# A minibinder against GlcG

The binder covered a largely helical surface of GlcG, a protein from Pseudomonadota. Small alanine side chains made up much of this surface, with larger hydrophobic residues and charges of both signs scattered among them.

Target sequence: MLTLEDAQRISLAARNAAAENNWNVVIAVVDDGGHLVSLERMDGTQKGSVRIAEQKARTAIMFKRPTKAFEEAVLQGRPVFMTMPDVICLEGGVPLIRDGVYVGAIGVSGVKSSEDGIVAAQGAAALGA

Starting design, a 63-residue minibinder: GEVRVLVVVVDEDSSEEEKERLARRALRAYNLRVRLIRMEIEGNRVRVYFEEEEGDDWFSLLQ

A model of the two together, with the target as the first chain:
């Protein structure tokens, strides 16, 4: 089960990666039920990113795949995915997988979606194997 | 696919082995369908060169 300590380690890694690139973001970490474990907003991040980061994390764990997959599907001619309730089709959400088990997800928002995705991947890497 | 670069921030004081392990995990989290080409370690950064592969349709089960 994803712990608060896990979420704090993941969030710190993501925040450090964002800071090294001079990016300000919101970082949300959810458990395997999609419920918020932690959320942090770096100073200077647009307020609209708060809900977006949460939605990216939730989408990633609900469908057990990066939200980049949804964005790519839309851009490749399947815009119908944008009609799915409670799904966000923007890169920046990444599942947290430990020992082959989906234990939660991280969602990042505040810069370009591709940059959000890089930060999210860095956070996810801190969970470990 | 085209060669792309993921720049992974690492602890400068970590061993090279630990830096590579972290960077591999970051690449996997970034995109599961990639072919790793090489990594270049400089201080607190790892440059991960990779190609994206066309993989299975993520959404075939949603049809």

All structures and binding changes described here came from a computer model's assessment of predicted interfaces, and none was measured. Each mutant was built on the working design, meaning the best design up to that point, and compared with it.

## The tail loop and the Glu20 edge of the target

With Glu53Leu + Trp58Tyr, the binder was predicted to hold the target far more loosely. Binder Trp58 had lain against target Arg65 and Ala69 and made a backbone hydrogen bond to Arg65, while binder Glu53 had no lasting contact. The model could not place the mutant reliably, leaving it unclear which mutation was responsible.

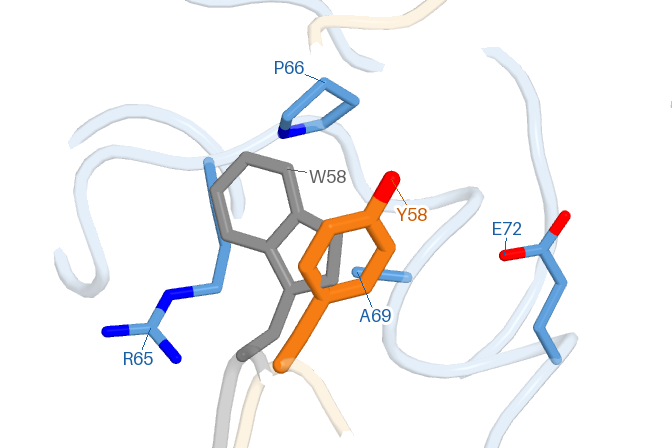
Trp58Tyr near target Arg65, Pro66, Ala69 and Glu72, with the old side chain gray, the new one orange and target residues blue. Dashes in these pictures mark polar contacts in a single prediction; the description keeps to bonds found in a majority of the models.

The Asn31Gln + Arg45His complex was predicted to be about as tight as the working design's. Binder Arg45 had formed a salt bridge with target Glu20 and a hydrogen bond to its backbone. Histidine kept a hydrogen bond to Glu20, which may have been enough. Binder Gln31 only grazed target Lys68 and Glu72.

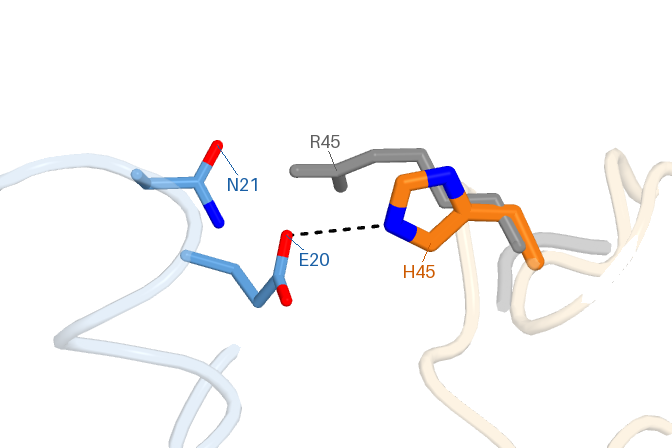
Arg45His beside target Glu20 and Asn21.

## The binder helix and the loops

Ala26Val + Asn31Asp improved predicted target engagement. In the binder helix, Ala26 had hardly reached the target, whereas the larger valine nestled against target Ala121, Gln122 and Ala125. In the following loop, Asp31 turned a glancing contact with target Lys68 into packing and a salt bridge. Either could explain the gain. Binder Tyr30 also acquired a hydrogen bond to target Glu91 but left Ile118, and binder Leu22 eased off target Ala125. This mutant became the working design.

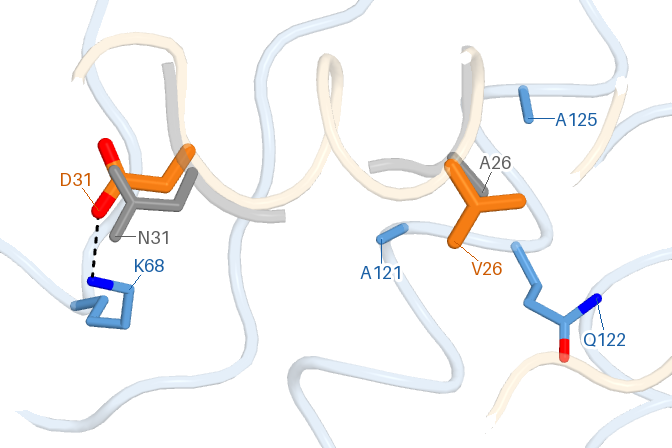
Ala26Val and Asn31Asp with target Lys68, Ala121, Gln122 and Ala125.

The Val26Tyr + Trp58Asp + Leu62Gln mutant was dropped, with much weaker predicted binding and no dependable pose. Tyrosine may have been too large for the space binder Val26 filled against the target helix. Aspartate also removed the ring that had covered target Arg65, Pro66 and Ala69. Binder Leu62 had merely brushed target Arg78.

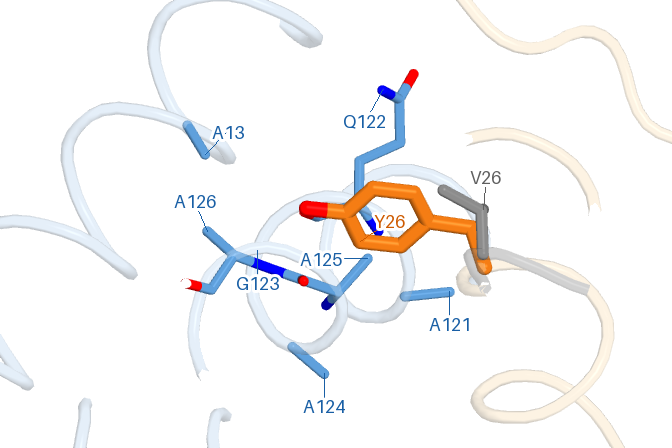
Val26Tyr, laid onto the earlier design's pose, near target Ala121, Gln122 and Ala125.

For Glu2Pro + Leu22Phe + Tyr30Arg, the computed consequence for complex formation was a gain. Binder Phe22 rested on target Ala125, which leucine had only skimmed. Binder Arg30 replaced tyrosine's hydrogen bond to target Glu91 with a salt bridge, and lay along target Lys68 and Ile118. Arginine plausibly suited this spot because its long stem can pack while its tip pairs with an acid. Binder position 2 stayed out of contact. All three mutations were carried into the new working design.

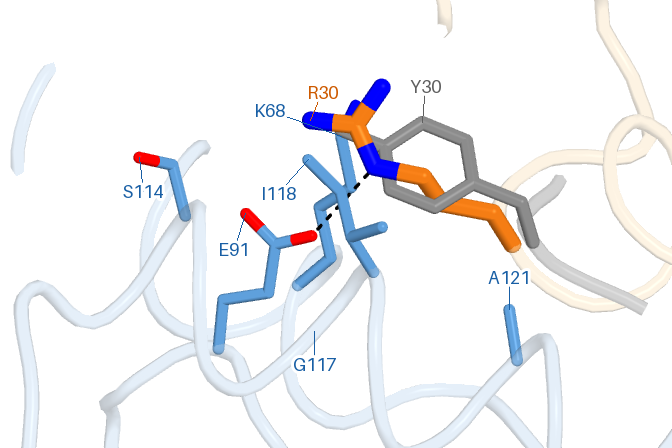
Tyr30Arg among target Lys68, Glu91, Ile118 and Ala121.

When Leu32Pro + Asp56Asn + Trp58Tyr was introduced, predicted binding held steady and the working design was retained. Binder Tyr58 covered target Arg65 and Ala69 as tryptophan had, adding Pro66 and a backbone hydrogen bond to Arg65. Binder Pro32 just reached target Pro66, and Asn56 had no stable contact. Tyrosine thus seemed acceptable at 58, casting suspicion on Glu53Leu in the first mutant, although the background differed.

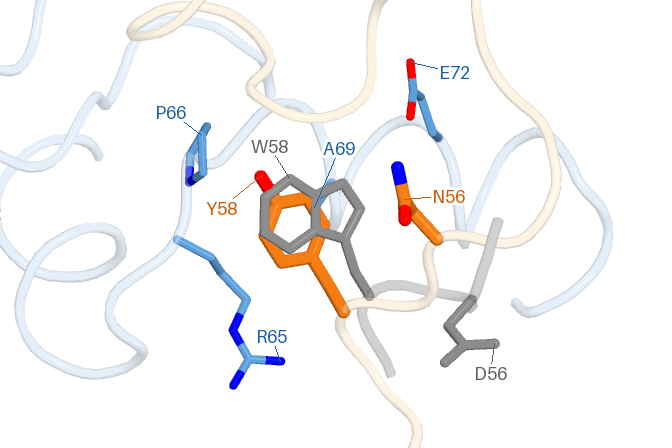
Trp58Tyr and Asp56Asn, with target Arg65, Pro66, Ala69 and Glu72.

## The first strand and neighbouring contacts

With Val9Ser + Arg30Tyr, the binder was expected to grip the target much more loosely. Serine preserved the backbone hydrogen bond from binder position 9 to target Gln122 but lost valine's packing against target Ala17 and Glu20. Binder Tyr30 still touched target Lys68, yet gave up the Glu91 salt bridge and the Ile118 contact. Both losses may have contributed.

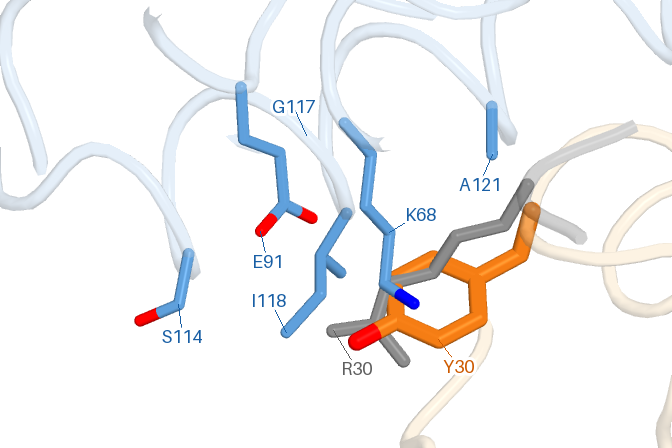
Arg30Tyr with target Lys68, Glu91, Gly117, Ile118 and Ala121.

The Leu6Lys + Phe22Tyr + Asn44Leu complex was modelled as far less tight, with no trustworthy arrangement of the two chains. Lysine put a charge where binder Leu6 had met hydrophobic target Ile118. Tyrosine added a hydroxyl to the ring on target Ala125, and leucine could not reproduce the hydrogen bond from binder Asn44 to target Glu20. The individual costs could not be separated.

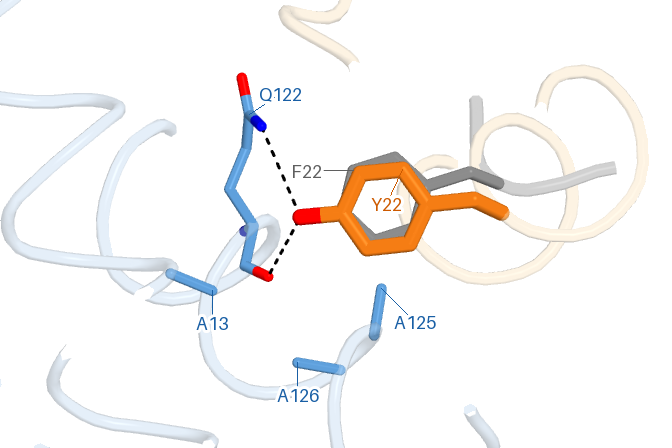
Phe22Tyr near target Gln122, Ala125 and Ala126.

## The binder's ends and third strand

Gly1Ser + Asp57Pro left predicted engagement comparable to that of the working design, and was not adopted. Neither binder position had a persistent target contact before or after, which probably explained the tolerance. Binder Arg30 picked up a contact with target Ala121 without evident benefit.

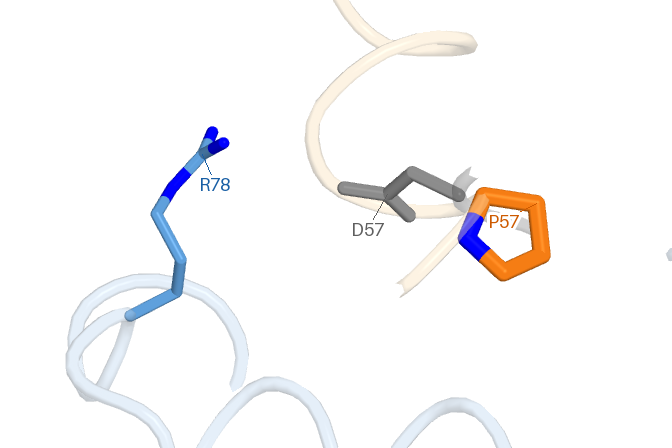
Asp57Pro and target Arg78.

The Arg33Gln + Arg45Asn + Phe59Met mutant was set aside, as its predicted binding was far worse. Replacing the binder arginines removed the salt bridges from position 33 to target Glu72 and from 45 to target Glu20. Binder Asn44 lost its hydrogen bond to Glu20 as well. Met59 kept phenylalanine's contact with target Phe81 but not Ala73. The vanished polar contacts offered a likely explanation.

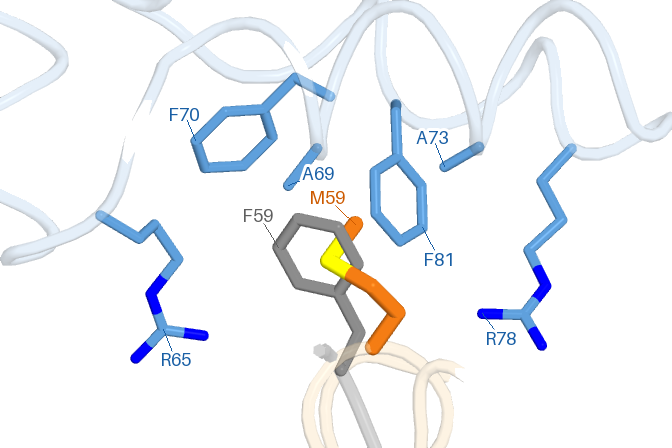
Phe59Met near target Ala69, Ala73, Arg78 and Phe81.

For Val8Thr + Phe22Ile + Arg45Glu, the computed result was a large loss, and the binder had no reliable placement. Glutamate at binder position 45 would have faced target Glu20, plausibly turning attraction into repulsion. Isoleucine also removed the ring over target Ala125, and threonine added polarity at binder position 8, which had lightly touched target Gln122.

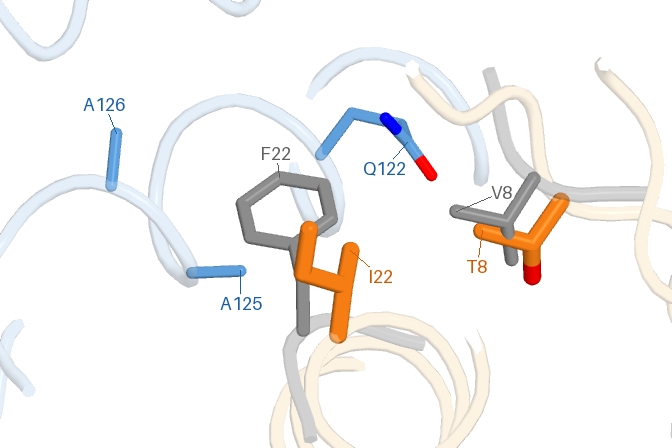
Phe22Ile and Val8Thr with target Gln122, Ala125 and Ala126.

## Around target Glu91, Glu20 and Phe81

When Arg30Tyr + Arg45Thr was introduced, predicted binding declined sharply. Binder Tyr30 lay against target Lys68 and Ala121 but made no salt bridge with Glu91. Binder Thr45, like asparagine before it, had no steady hold on target Glu20. These short side chains apparently lacked the reach of arginine or histidine.

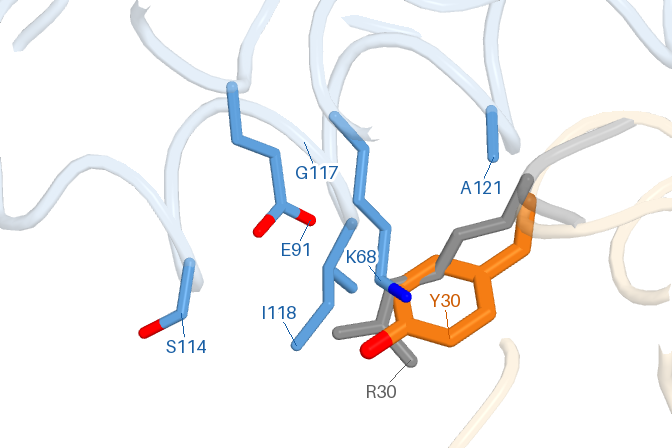
Arg30Tyr beside target Lys68, Glu91 and Ala121.

With Arg30Glu + Asn44Asp + Trp58Tyr, the binder was predicted to attach far more loosely, and its position was uncertain. The new acids replaced binder residues that had bonded to target Glu91 and Glu20, respectively. Since Tyr58 had been tolerated on this working design, charge repulsion was the more plausible cause.

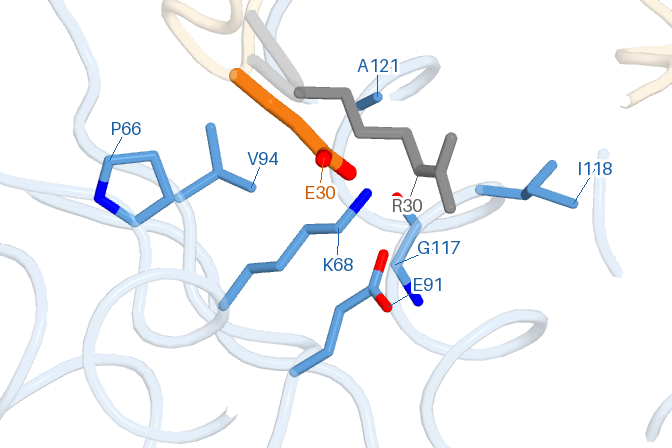
Arg30Glu near target Lys68, Glu91 and Ile118.

The Val8Leu + Phe59Glu complex was computed to be much less tight and yielded no credible pose. Glutamate replaced the binder ring that had rested on target Ala73 and Phe81. Binder Val8 had only slight contact with target Gln122, but leucine might have disturbed the first strand, as it favors strands less than valine does. The contacts did not settle the cause.

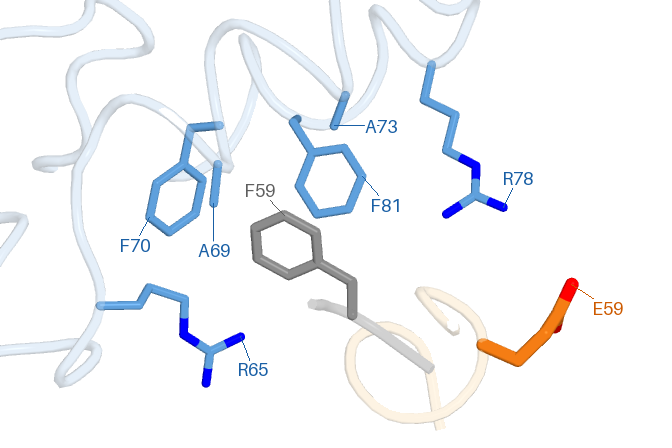
Phe59Glu, laid onto the earlier design's pose, near target Ala73, Arg78 and Phe81.

Arg30Tyr + Trp58Tyr + Phe59Asp reduced predicted engagement, though less drastically. Binder position 30 again lost its salt bridge to target Glu91, and Tyr58 packed only against target Ala69. Binder Asp59 left target Ala73 and Phe81 for a salt bridge with Arg78, while binder Leu61 settled onto target Arg65 and Phe81. These new contacts may have softened the loss.

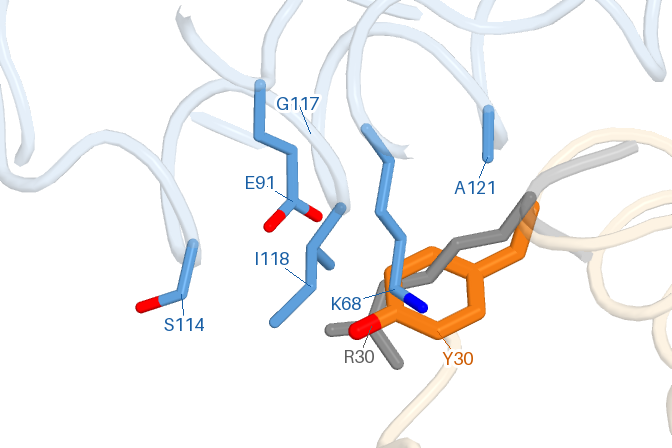
Arg30Tyr with target Lys68, Glu91, Gly117 and Ala121.

## The strands and their adjoining loops

The Val9Gln + Phe22Leu mutant was passed over because it was predicted to bind worse. Binder Gln9 retained valine's contacts and added packing against target Gln122, and Leu22 still reached target Ala125. However, binder Arg45 lost its bonds to target Glu20, and binder Arg33 its salt bridge to target Glu72. The cost may therefore have been indirect, perhaps through a shift in how the binder sat.

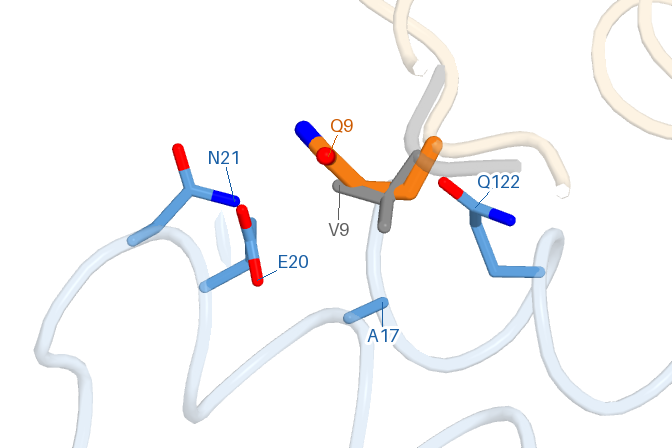
Val9Gln among target Ala17, Glu20, Asn21 and Gln122.

For Phe50Tyr + Phe59Asp, the model showed essentially no difference in complex formation, so the working design stayed. Binder position 50 remained out of contact. Asp59 abandoned target Ala73 and Phe81 and only grazed Arg78, but binder Trp58 spread onto target Ala73 and Gln76, possibly compensating. The salt bridge from binder Arg33 to target Glu72 also disappeared. Neither that bridge nor Phe59 seemed essential, which pointed toward positions 45, 30 and 8 in the earlier mutants that changed Phe59.

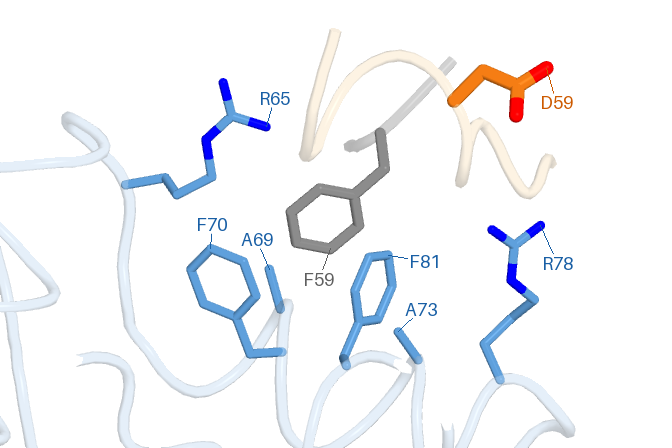
Phe59Asp near target Ala73, Arg78 and Phe81.

When Arg30Val + Asp31Glu was introduced, predicted binding fell steeply and no convincing pose emerged. Valine could not replace the salt bridge from binder Arg30 to target Glu91. Glutamate kept the charge with which binder Asp31 had paired with target Lys68, but its extra length may have spoiled the geometry beside like-charged target Glu72.

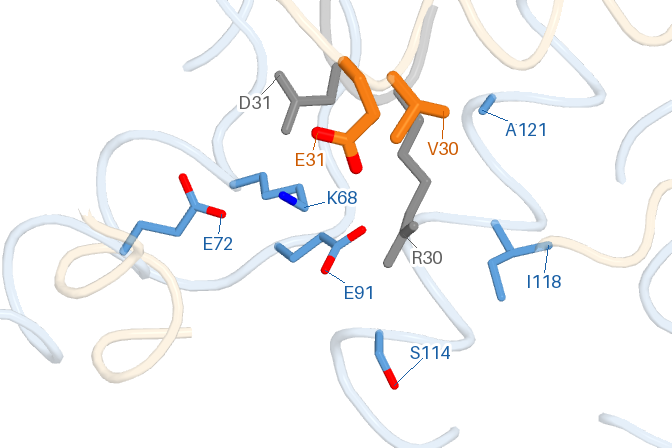
Arg30Val and Asp31Glu, laid onto the earlier design's pose, with target Lys68, Glu72, Glu91 and Ile118.

## The whole interface

The best design overall carried Glu2Pro + Leu22Phe + Ala26Val + Tyr30Arg + Asn31Asp. It was predicted to bind far better than the starting design, with a confidently modelled interface.

Final design: GPVRVLVVVVDEDSSEEEKERFARRVLRARDLRVRLIRMEIEGNRVRVYFEEEEGDDWFSLLQ

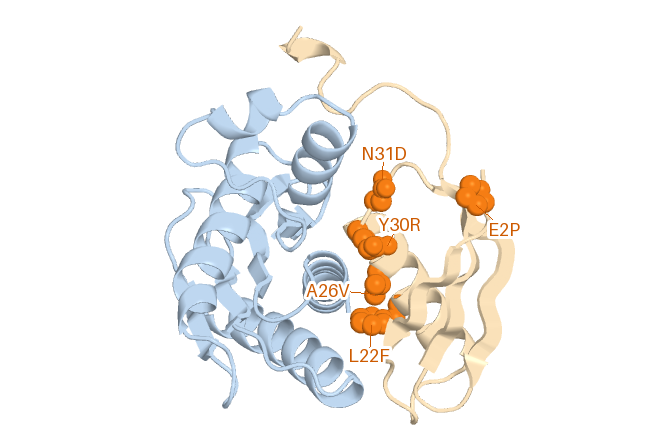
The final complex, with the target pale blue, the binder pale orange and the side chains that differ from the start as orange spheres.

The predictions favored nonpolar cover for the target helix running from Ile118 to Ala125, supplied by binder Leu6, Phe22, Val26 and Ala29, with Arg25 hydrogen bonding to the backbone of target Ala125. Binder Val9 added packing on target Ala17 and Glu20 and a backbone bond to Gln122.

They also favored complementary charges: arginine at binder position 30 for target Glu91, aspartate at 31 for target Lys68, and a hydrogen bond donor with enough reach at 45, arginine or histidine, for target Glu20, supported by binder Asn44. Every mutant that replaced Arg30 fared worse. The tail was more forgiving, accepting tryptophan or tyrosine at 58 over target Arg65 and Ala69, and in one mutant aspartate at 59.

The predictions argued against acids at binder positions 30, 44 and 45, short side chains at 45, a bulky ring at 26, and substitutions at 6, 8 and 9 in the first strand. Because every mutant combined mutations, these preferences remained inferences about the individual positions.